Nanobody mutations against adenylate cyclase CyaB

The binder, a nanobody, covers a patch of the alphaproteobacterial adenylate cyclase CyaB where a loop and short helix meet a strand and another helix near the C-terminus. All structures here are predicted, and the binding outcomes are computed from them rather than measured.

Target: MAAAISTTTALQAKGMLCDPGSHFDGRYEVERKYRVHSLEPFRSKILSMGAVPFTLGNVETDIFLDQPDGRLALNDQQQVVRLMQPSGRVLWICKGPGSDRCVAMDLDGSEKTLEMLSALGFVGTGRLVKQRDIYFAGDFHITLDRLEGLGCFVEIAVMSDAADSLSYWATRIGEFANGLGLDAAQAEERSYRAMMTGKDGAGDLPQT

Starting nanobody: EVQLVESGGGLVQAGGSLRLSCVASGIITDFTYMAWYRQPPGNERDWVATIFLTDTYYADSVKGRFTVSRDNAKNTLYLQMNSLEPEDTATYYCWDYDENIWGQGTLVTVSS

A model of the two together, with the target as the first chain:
């Protein structure tokens, strides 16, 4: 508890007490990812549009877990324990079945959670580290990401409870991205995890 | 897109050994989570073994007899099967966790 208290005080001093998990208030996520050369032009542009910072300067470490037989993946499911520094927050994120279902909650800490998952037979299936800034602009969640070895990315997402609104929001995300100067040539359909595991082409993607 | 091709199956007497191979068309690395499954005649696919980084996991029925390994330079996953029993008769499949793709399978028949 002393380390947790000390971490909380340091995060309060940096103004990093935003809770990304509390903003996972929908059950569905629609998202588009774009590869960019640099984040700063986009940061400047969204700020000029009145985007509100949610979390800045976080390093997210995602620990992916499944049964050894890959049972979650076979059922089109995924579970992640996400550690965020310097905010000190820990999220448990469960996705699927299906590409849009996403439910998450805050955890009090990662150590005992990982011990419990291990006791239930879960094993690590991967690890992903990224630097991420999150902004809100109306309904849009805008993330500015930097991943070592992969480069820089902008993600635009909307959370919704209405499954029948997903097509509408996909269109709206595309329009918003076009307004930022992001087009289809920069679209990246692969997940960060897929890019990290493939490695052979990750650093060779076209640059703008 | 990754494609997986298994080979090395065949007919073998009980107590014998076989080594199965699964060649991937794409690049595999230590970070590629891969598994072997098998489907006995008339039954569902059963998990056999998994490899990720330096960790290996085995179904209880094959522990001590089977060894999963890989050679990243050859984009190949292996299953060394020793002390084979008639109950090991099955079509063996290679599986890539991230792509959720299967090979075509290679038949192993263990005769008594």
């Amino acid at each position: 508890m002393a380390a947790a208290i000390s971490t909380t005080t340091a995060l309060q001093a940096k103004g990093m007490l935003c809770d990304p998990g509390s903003h996972f208030d929908g059950r569905y996520e629609v998202e588009r990812k774009y590869r960019v050369h640099s984040l700063e032009p986009f940061r400047s542009k969204i700020l000029s549009m009145g985007a509100v910072p949610f979390t800045l300067g976080n390093v997210e470490t995602d620990i992916f877990l499944d049964q050894p037989d890959g049972r979650l993946a076979l059922n089109d499911q995924q579970q992640v324990v996400r550690l965020m520094q310097p905010s000190g927050r820990v999220l448990w994120i469960c996705k699927g079945p299906g590409s849009d279902r996403c439910v998450a909650m805050d955890l009090d800490g990662s150590e005992k959670t990982l011990e419990m998952l291990s006791a239930l037979g879960f094993v690590g299936t991967g690890r992903l580290v990224k630097q991420r800034d999150i902004y809100f602009a109306g309904d849009f969640h805008i993330t500015l990401d930097r991943l070592e070895g992969l480069g820089c990315f902008v993600e635009i997402a909307v959370m919704s409870d209405a499954a029948d609104s997903l097509s509408y929001w996909a269109t709206r995300i595309g329009e918003f991205a076009n307004g930022l100067g992001l087009d289809a040539a920069q679209a990246e359909e692969r997940s960060y995890r897929a890019m990290m595991t493939g490695k052979d082409g990750a650093g060779d993607l076209p640059q703008t | 897109e990754v494609q997986l091709v298994e080979s090395g199956g065949g007919l073998v007497q009980a107590g014998g050994s076989l080594r199965l191979s699964c060649v991937a068309s794409g690049i595999i690395t230590d970070f590629t989570y891969m598994a072997w499954y098998r489907q006995p005649p008339g039954n569902e696919r059963d998990w056999v073994a998994t490899i990720f980084l330096t960790d290996t996991y085995y179904a209880d029925s094959v522990k001590g007899r089977f060894t999963v390994s890989r050679d990243n330079a050859k984009n190949t996953l292996y299953l060394q099967m020793n002390s084979l029993e008639p109950e090991d008769t099955a079509t063996y499949y290679c599986w890539d966790y991230d792509e959720n793709i299967w090979g075509q399978g290679t038949l192993v028949t263990v005769s008594s």

Numbering is sequential along each chain, without an antibody scheme. At the start, binder Tyr33, Tyr37 and Thr50 hydrogen-bond to the backbone of the target's Gln67–Asp69 loop. CDR2 lies along the target's Val123–Gly126 strand, and CDR3 reaches both helices. Each trial mutates the incumbent, the best design so far.

Trial 1. Ile27Gln, Phe31Lys, Tyr57Ala and Tyr97Arg go in together. Predicted call: greatly reduced binding. No reliable pose emerges. In the incumbent, Tyr57 rests on target Pro68 and Val123, and Tyr97 hydrogen-bonds to target Asp66 while lying against Gly70, Ala73 and Thr125. Losing these rings plausibly matters more than the CDR1 changes, where contact is minimal.

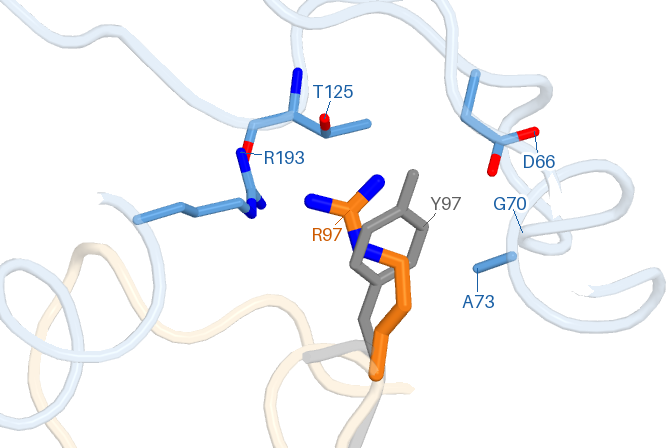
Tyr97Arg, laid onto the incumbent's pose, near target Asp66, Thr125 and Arg193, with the old side chain gray, the new one orange and target residues blue. Throughout, dashed lines are the polar contacts of just the one model drawn; the text follows the consensus of the predictions, so the two can differ.

Trial 2. In silico, the Phe31Asp, Asp96His variant's affinity improves over the incumbent. Phe31 in CDR1 only grazes target Thr197, and neither Asp31 nor either residue at CDR3 position 96 holds a steady contact, so the contacts do not explain the gain. Both mutations carry forward.

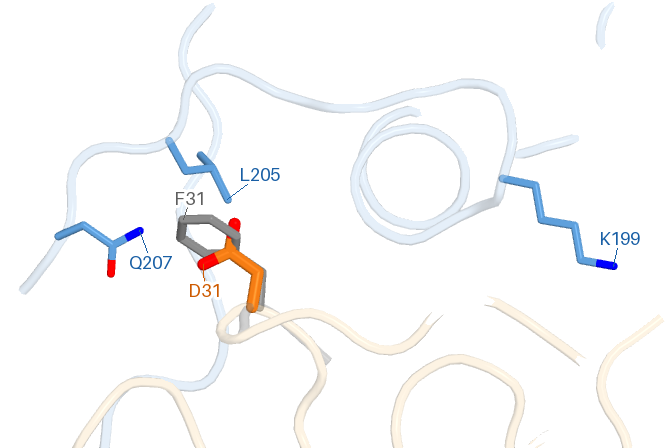
Phe31Asp with target Lys199, Leu205 and Gln207.

Trial 3. The Asp30His, Tyr33Leu, Thr50Tyr and Tyr57Phe mutations severely compromise predicted affinity. The variant has no dependable pose. Asp30 has no steady contact to lose, but Tyr33 and Thr50 both hydrogen-bond to the backbone of target Pro68. Leucine cannot do so, and tyrosine may be too bulky at 50. Phe57 keeps the ring that covers Pro68.

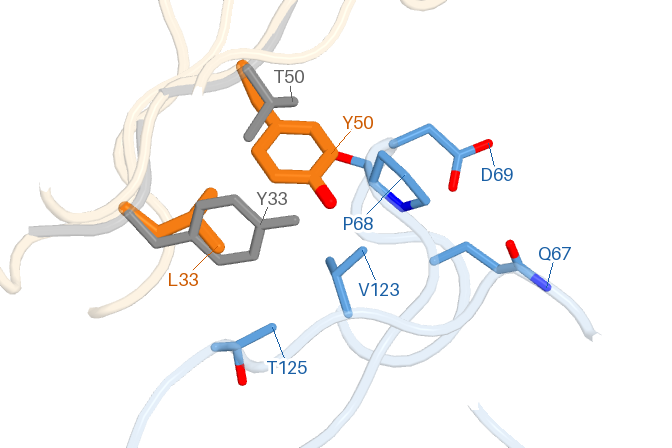
Tyr33Leu and Thr50Tyr, laid onto the incumbent's pose, near target Pro68, Val123 and Thr125.

Trial 4. Gly26Gln with Trp95Ile likely disfavors complex formation, and strongly. The modelled placement becomes uncertain. Gly26 has no lasting contact, whereas Trp95 in CDR3 spreads over target Gly70, Ala73 and Leu74. Isoleucine probably cannot cover that nonpolar surface as the broad indole does, though neither mutation is isolated.

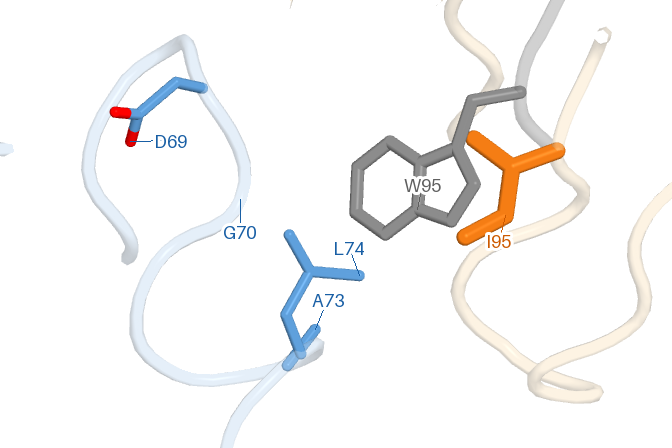
Trp95Ile beside target Gly70, Ala73 and Leu74.

Trial 5. The Tyr33Asp variant looks, by prediction, like a better binder than the incumbent. Position 33 trades its hydrogen bond to target Pro68 and packing on Val123 and Thr125 for a salt bridge with target Arg193. The pose shifts: binder Phe52 leaves Gly124 and gains Pro68 and Val123, while binder Leu53 reaches Thr125. Charge pairing and repacking may both contribute. Asp33 carries forward.

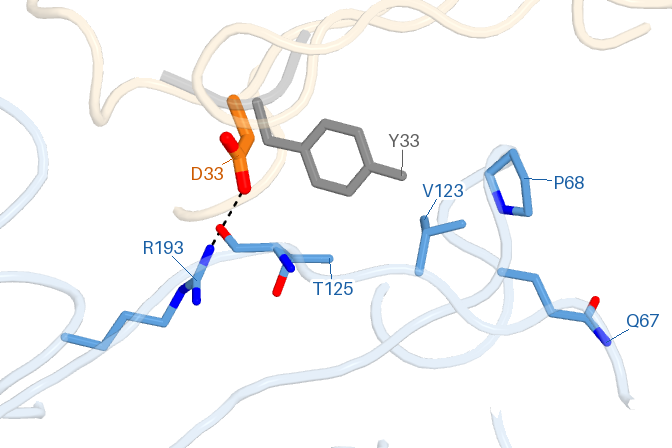
Tyr33Asp with target Pro68, Thr125 and Arg193.

Trial 6. Next come Phe52Leu and Tyr57Asp. Predicted call: much weaker binding. No convincing pose forms. Both CDR2 rings cover target Pro68 and Val123 in the incumbent. Leucine offers less surface, and aspartate brings charge to a nonpolar patch, either of which could explain the loss.

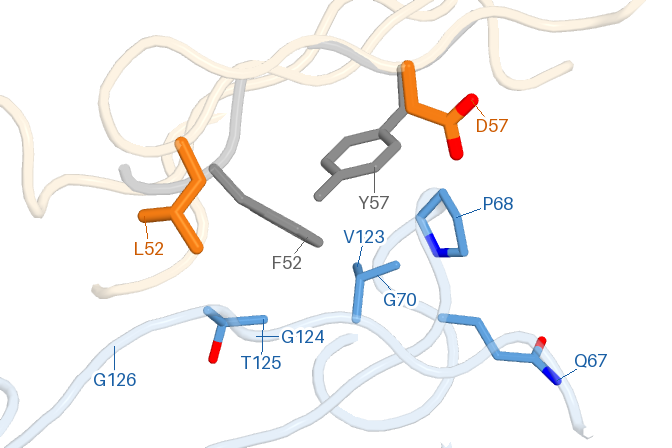
Phe52Leu and Tyr57Asp, laid onto the incumbent's pose, near target Pro68, Val123 and Thr125.

Trial 7. With Thr32Asn, Phe52Tyr, Leu53Glu and Asp98Leu, computed affinity falls far below the incumbent's. The pose moves, and Tyr52 touches only target Gly124. Glu53 gives up leucine's packing on Thr125 and Gly126 and merely brushes Arg127. Leu98 loses the salt bridge to target Arg193, and Asn32 a faint contact. The damage may well be shared.

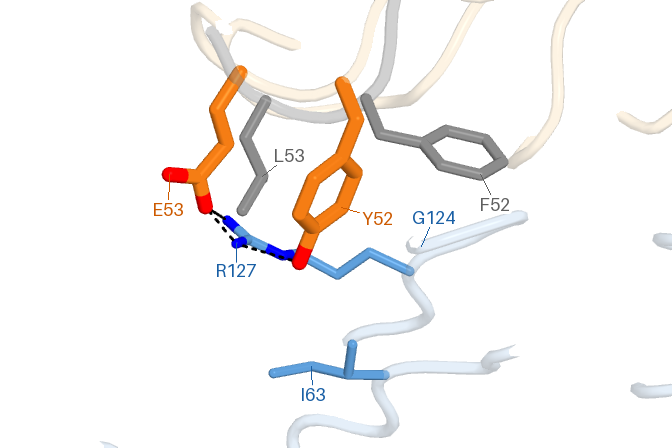
Phe52Tyr and Leu53Glu, with the old binder laid onto the new pose, near target Gly124 and Arg127.

Trial 8. The Asp31Ser, Asp33Asn, Phe52Trp and Tyr57Arg mutations sharply cut predicted affinity. Ser31, like Asp31, is marginal. Neutral Asn33 bonds to the backbone of target Thr125 instead of pairing with Arg193, and Arg57 keeps Pro68 but loses Val123. Trp52 adds contact with target Gly70 and a hydrogen bond to the Gln67 backbone, which apparently fail to compensate.

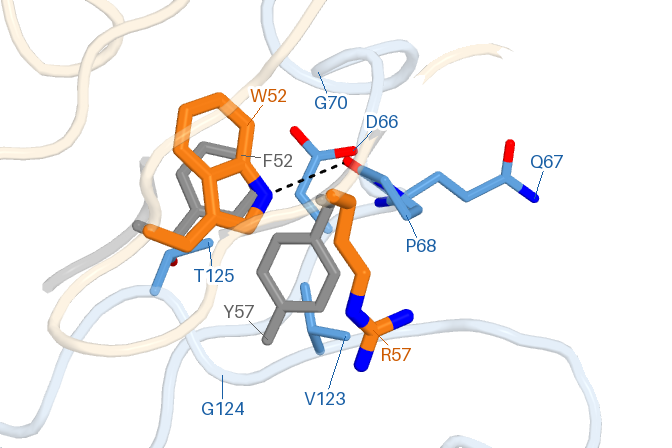
Phe52Trp and Tyr57Arg near target Gln67, Pro68 and Val123.

Trial 9. Asp31Thr with Phe52Asn is predicted to disfavor complex formation heavily. Thr31 and Asn52 gain hydrogen bonds to the backbone of target Met196 and Gly124, respectively, and binder Ile28 reaches Thr197 in a shifted pose. However, the ring's packing disappears, Leu53 leaves the strand, and Asp33 loses Arg193. The new polar contacts seem a poor exchange.

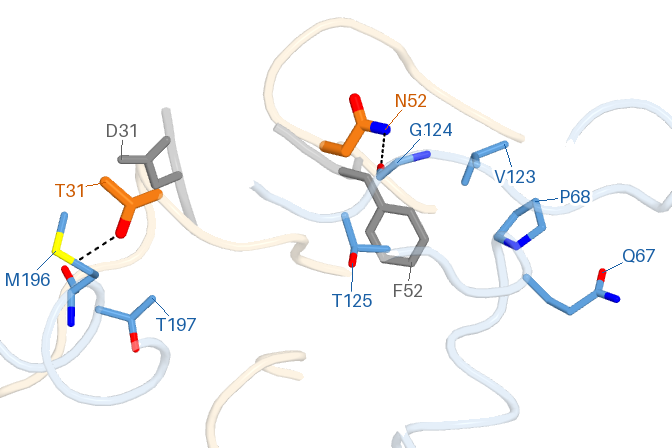
Phe52Asn and Asp31Thr with target Pro68, Gly124 and Met196.

Trial 10. The Gly26Ser, Asp33Phe, Tyr97Lys, Glu99Thr variant is modelled as a better binder than the incumbent. Lys97 preserves tyrosine's packing, forms a salt bridge with target Asp66 and hydrogen-bonds to Thr125. Phe33 gives up Arg193 to rest on Thr125. Ser26 and Thr99 make new contact with target Gly198 and Ala194, respectively. As the pose shifts, Phe52 leaves Pro68 and Val123, while binder framework residues Val2, Gln3 and Val23 meet the target's tail at Gly198, Leu205 and Pro206. No mutation can take sole credit, and all four carry forward.

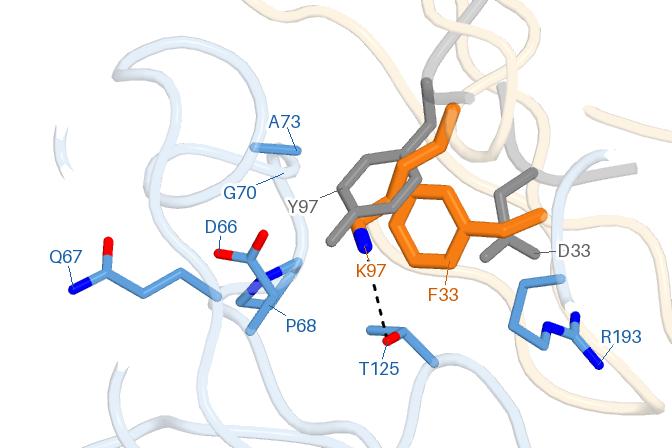
Tyr97Lys and Asp33Phe with target Asp66, Thr125 and Arg193.

Trial 11. This trial tests Phe52Tyr. Predicted call: essentially unchanged binding. Tyrosine keeps the packing along target Gly124–Gly126 and adds a hydrogen bond to the Gly126 backbone, whose benefit may be offset by stripping water from the hydroxyl. Phe52 stays.

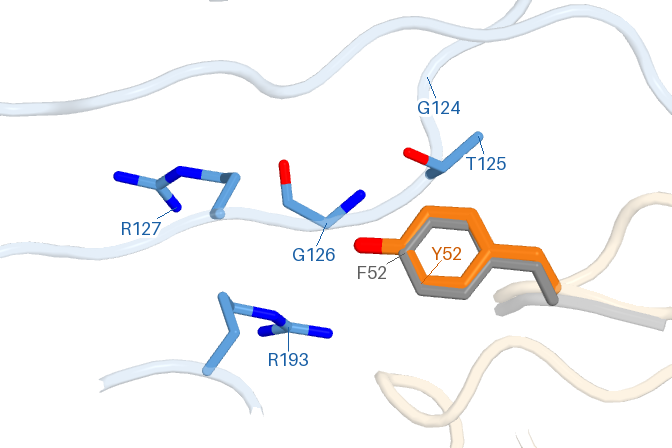
Phe52Tyr beside target Gly124, Thr125 and Gly126.

Trial 12. In silico, the Ser26Thr, Phe33Trp, Asp98Gly, Asn100Lys variant's affinity declines steeply relative to the incumbent. Its pose is unresolved. Glycine removes Asp98's salt bridge to target Arg193 and hydrogen bond to Thr197, and tryptophan may crowd Thr125. Ser26's contact with target Gly198 and Asn100's faint touch on Leu74 seem smaller stakes.

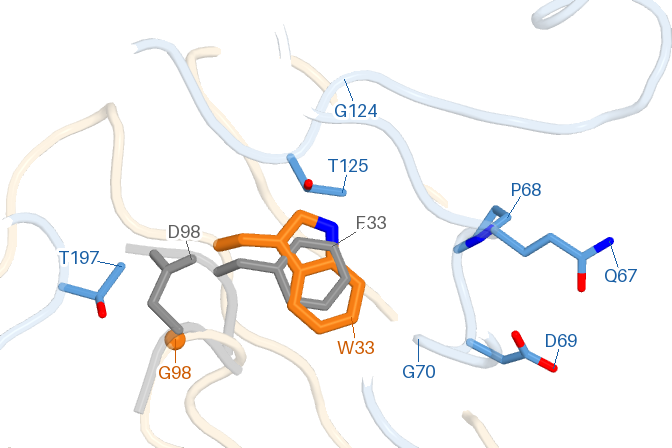
Phe33Trp and Asp98Gly near target Pro68, Thr125 and Thr197.

Trial 13. The Lys97Asn and Asp98Met mutations badly compromise predicted affinity. Asn97 keeps only target Thr125, while Met98 lies against Phe64, Gly126 and Arg193. The pose shifts and framework contacts with the tail are lost. Removing the salt bridges to target Asp66 and Arg193 is a plausible cause.

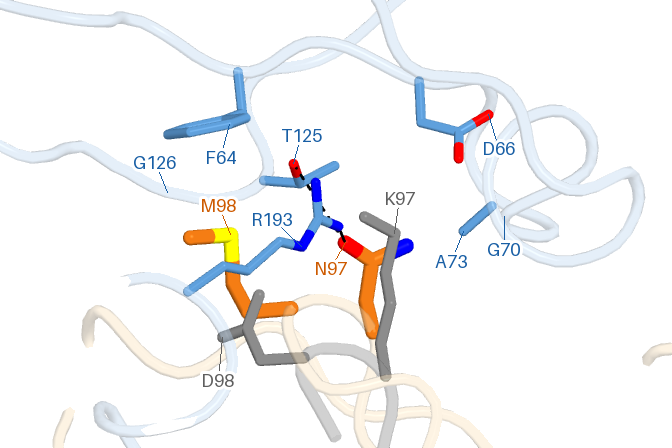
Lys97Asn and Asp98Met with target Asp66, Thr125 and Arg193.

Trial 14. Ser26Ala, Phe52Tyr, Lys97Arg and Asp98Gly together likely disfavor complex formation by a wide margin. Arg97 still pairs with target Asp66, but sits near the like-charged Arg193, which Gly98 cannot offset. Ala26 loses target Gly198, and framework contacts with the tail recede. Tyr52 alone was neutral, so suspicion falls on the other mutations.

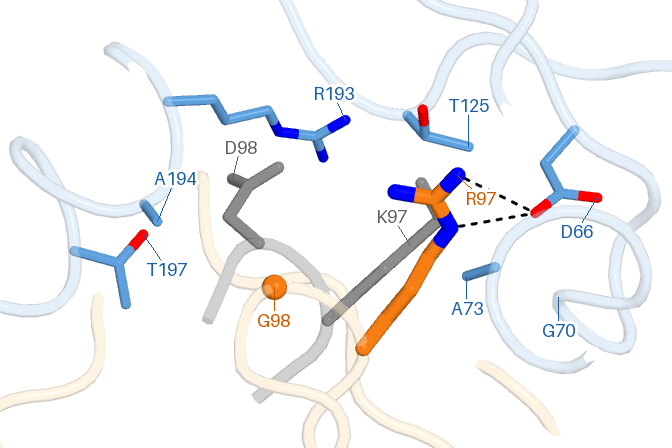
Lys97Arg and Asp98Gly with target Asp66, Arg193 and Thr197.

Trial 15. The Thr50Gln variant looks like a far worse binder than the incumbent in prediction. No trustworthy pose remains. Thr50 in CDR2 hydrogen-bonds to the backbone of target Pro68. Glutamine can also donate a hydrogen bond, but is probably too long for this spot, consistent with the loss that accompanied tyrosine here.

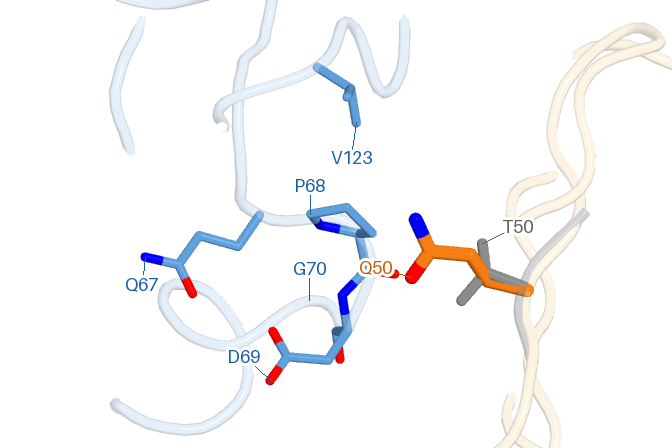
Thr50Gln, laid onto the incumbent's pose, near target Gln67, Pro68 and Asp69.

The best design comes from trial 10 and differs from the start by Gly26Ser, Phe31Asp, Tyr33Phe, Asp96His, Tyr97Lys and Glu99Thr. It is predicted to bind far better, with a confidently modelled interface in which Asp31 now pairs with target Arg193 and His96 bonds to the Thr197 backbone.

Final nanobody: EVQLVESGGGLVQAGGSLRLSCVASSIITDDTFMAWYRQPPGNERDWVATIFLTDTYYADSVKGRFTVSRDNAKNTLYLQMNSLEPEDTATYYCWHKDTNIWGQGTLVTVSS

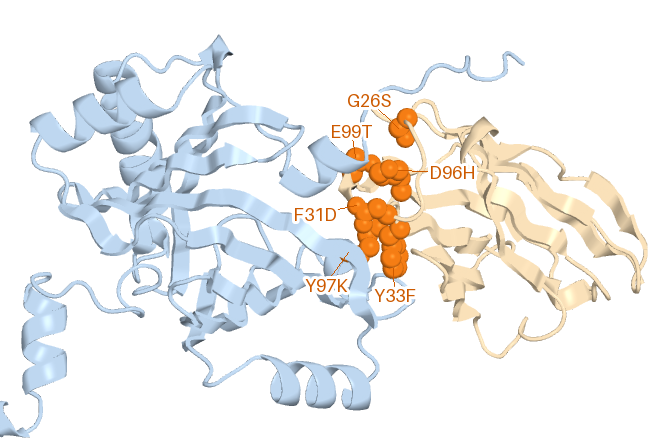
The whole final complex, target pale blue and binder pale orange, with side chains that differ from the start as orange spheres.

The predictions favor a binder with aromatic cover and matched charges. Binder Trp47 and Tyr57 cover target Pro68, phenylalanine or tyrosine at 52 lies along Gly124–Gly126, and Trp95 spans Gly70, Ala73 and Leu74. Short, polar Thr50 bonds to the loop backbone. Lys97 answers target Asp66, and Asp98 answers Arg193. Position 33 accepts either aspartate facing Arg193 or phenylalanine on Thr125, depending on pose and companion mutations, while CDR1 and the framework add contact with the target's tail.

The predictions argue against lengthening Thr50, dropping the rings at 52, 57 or 95, removing the acid at 98, or placing arginine at 97. Of these warnings, only the first rests on an isolated mutation.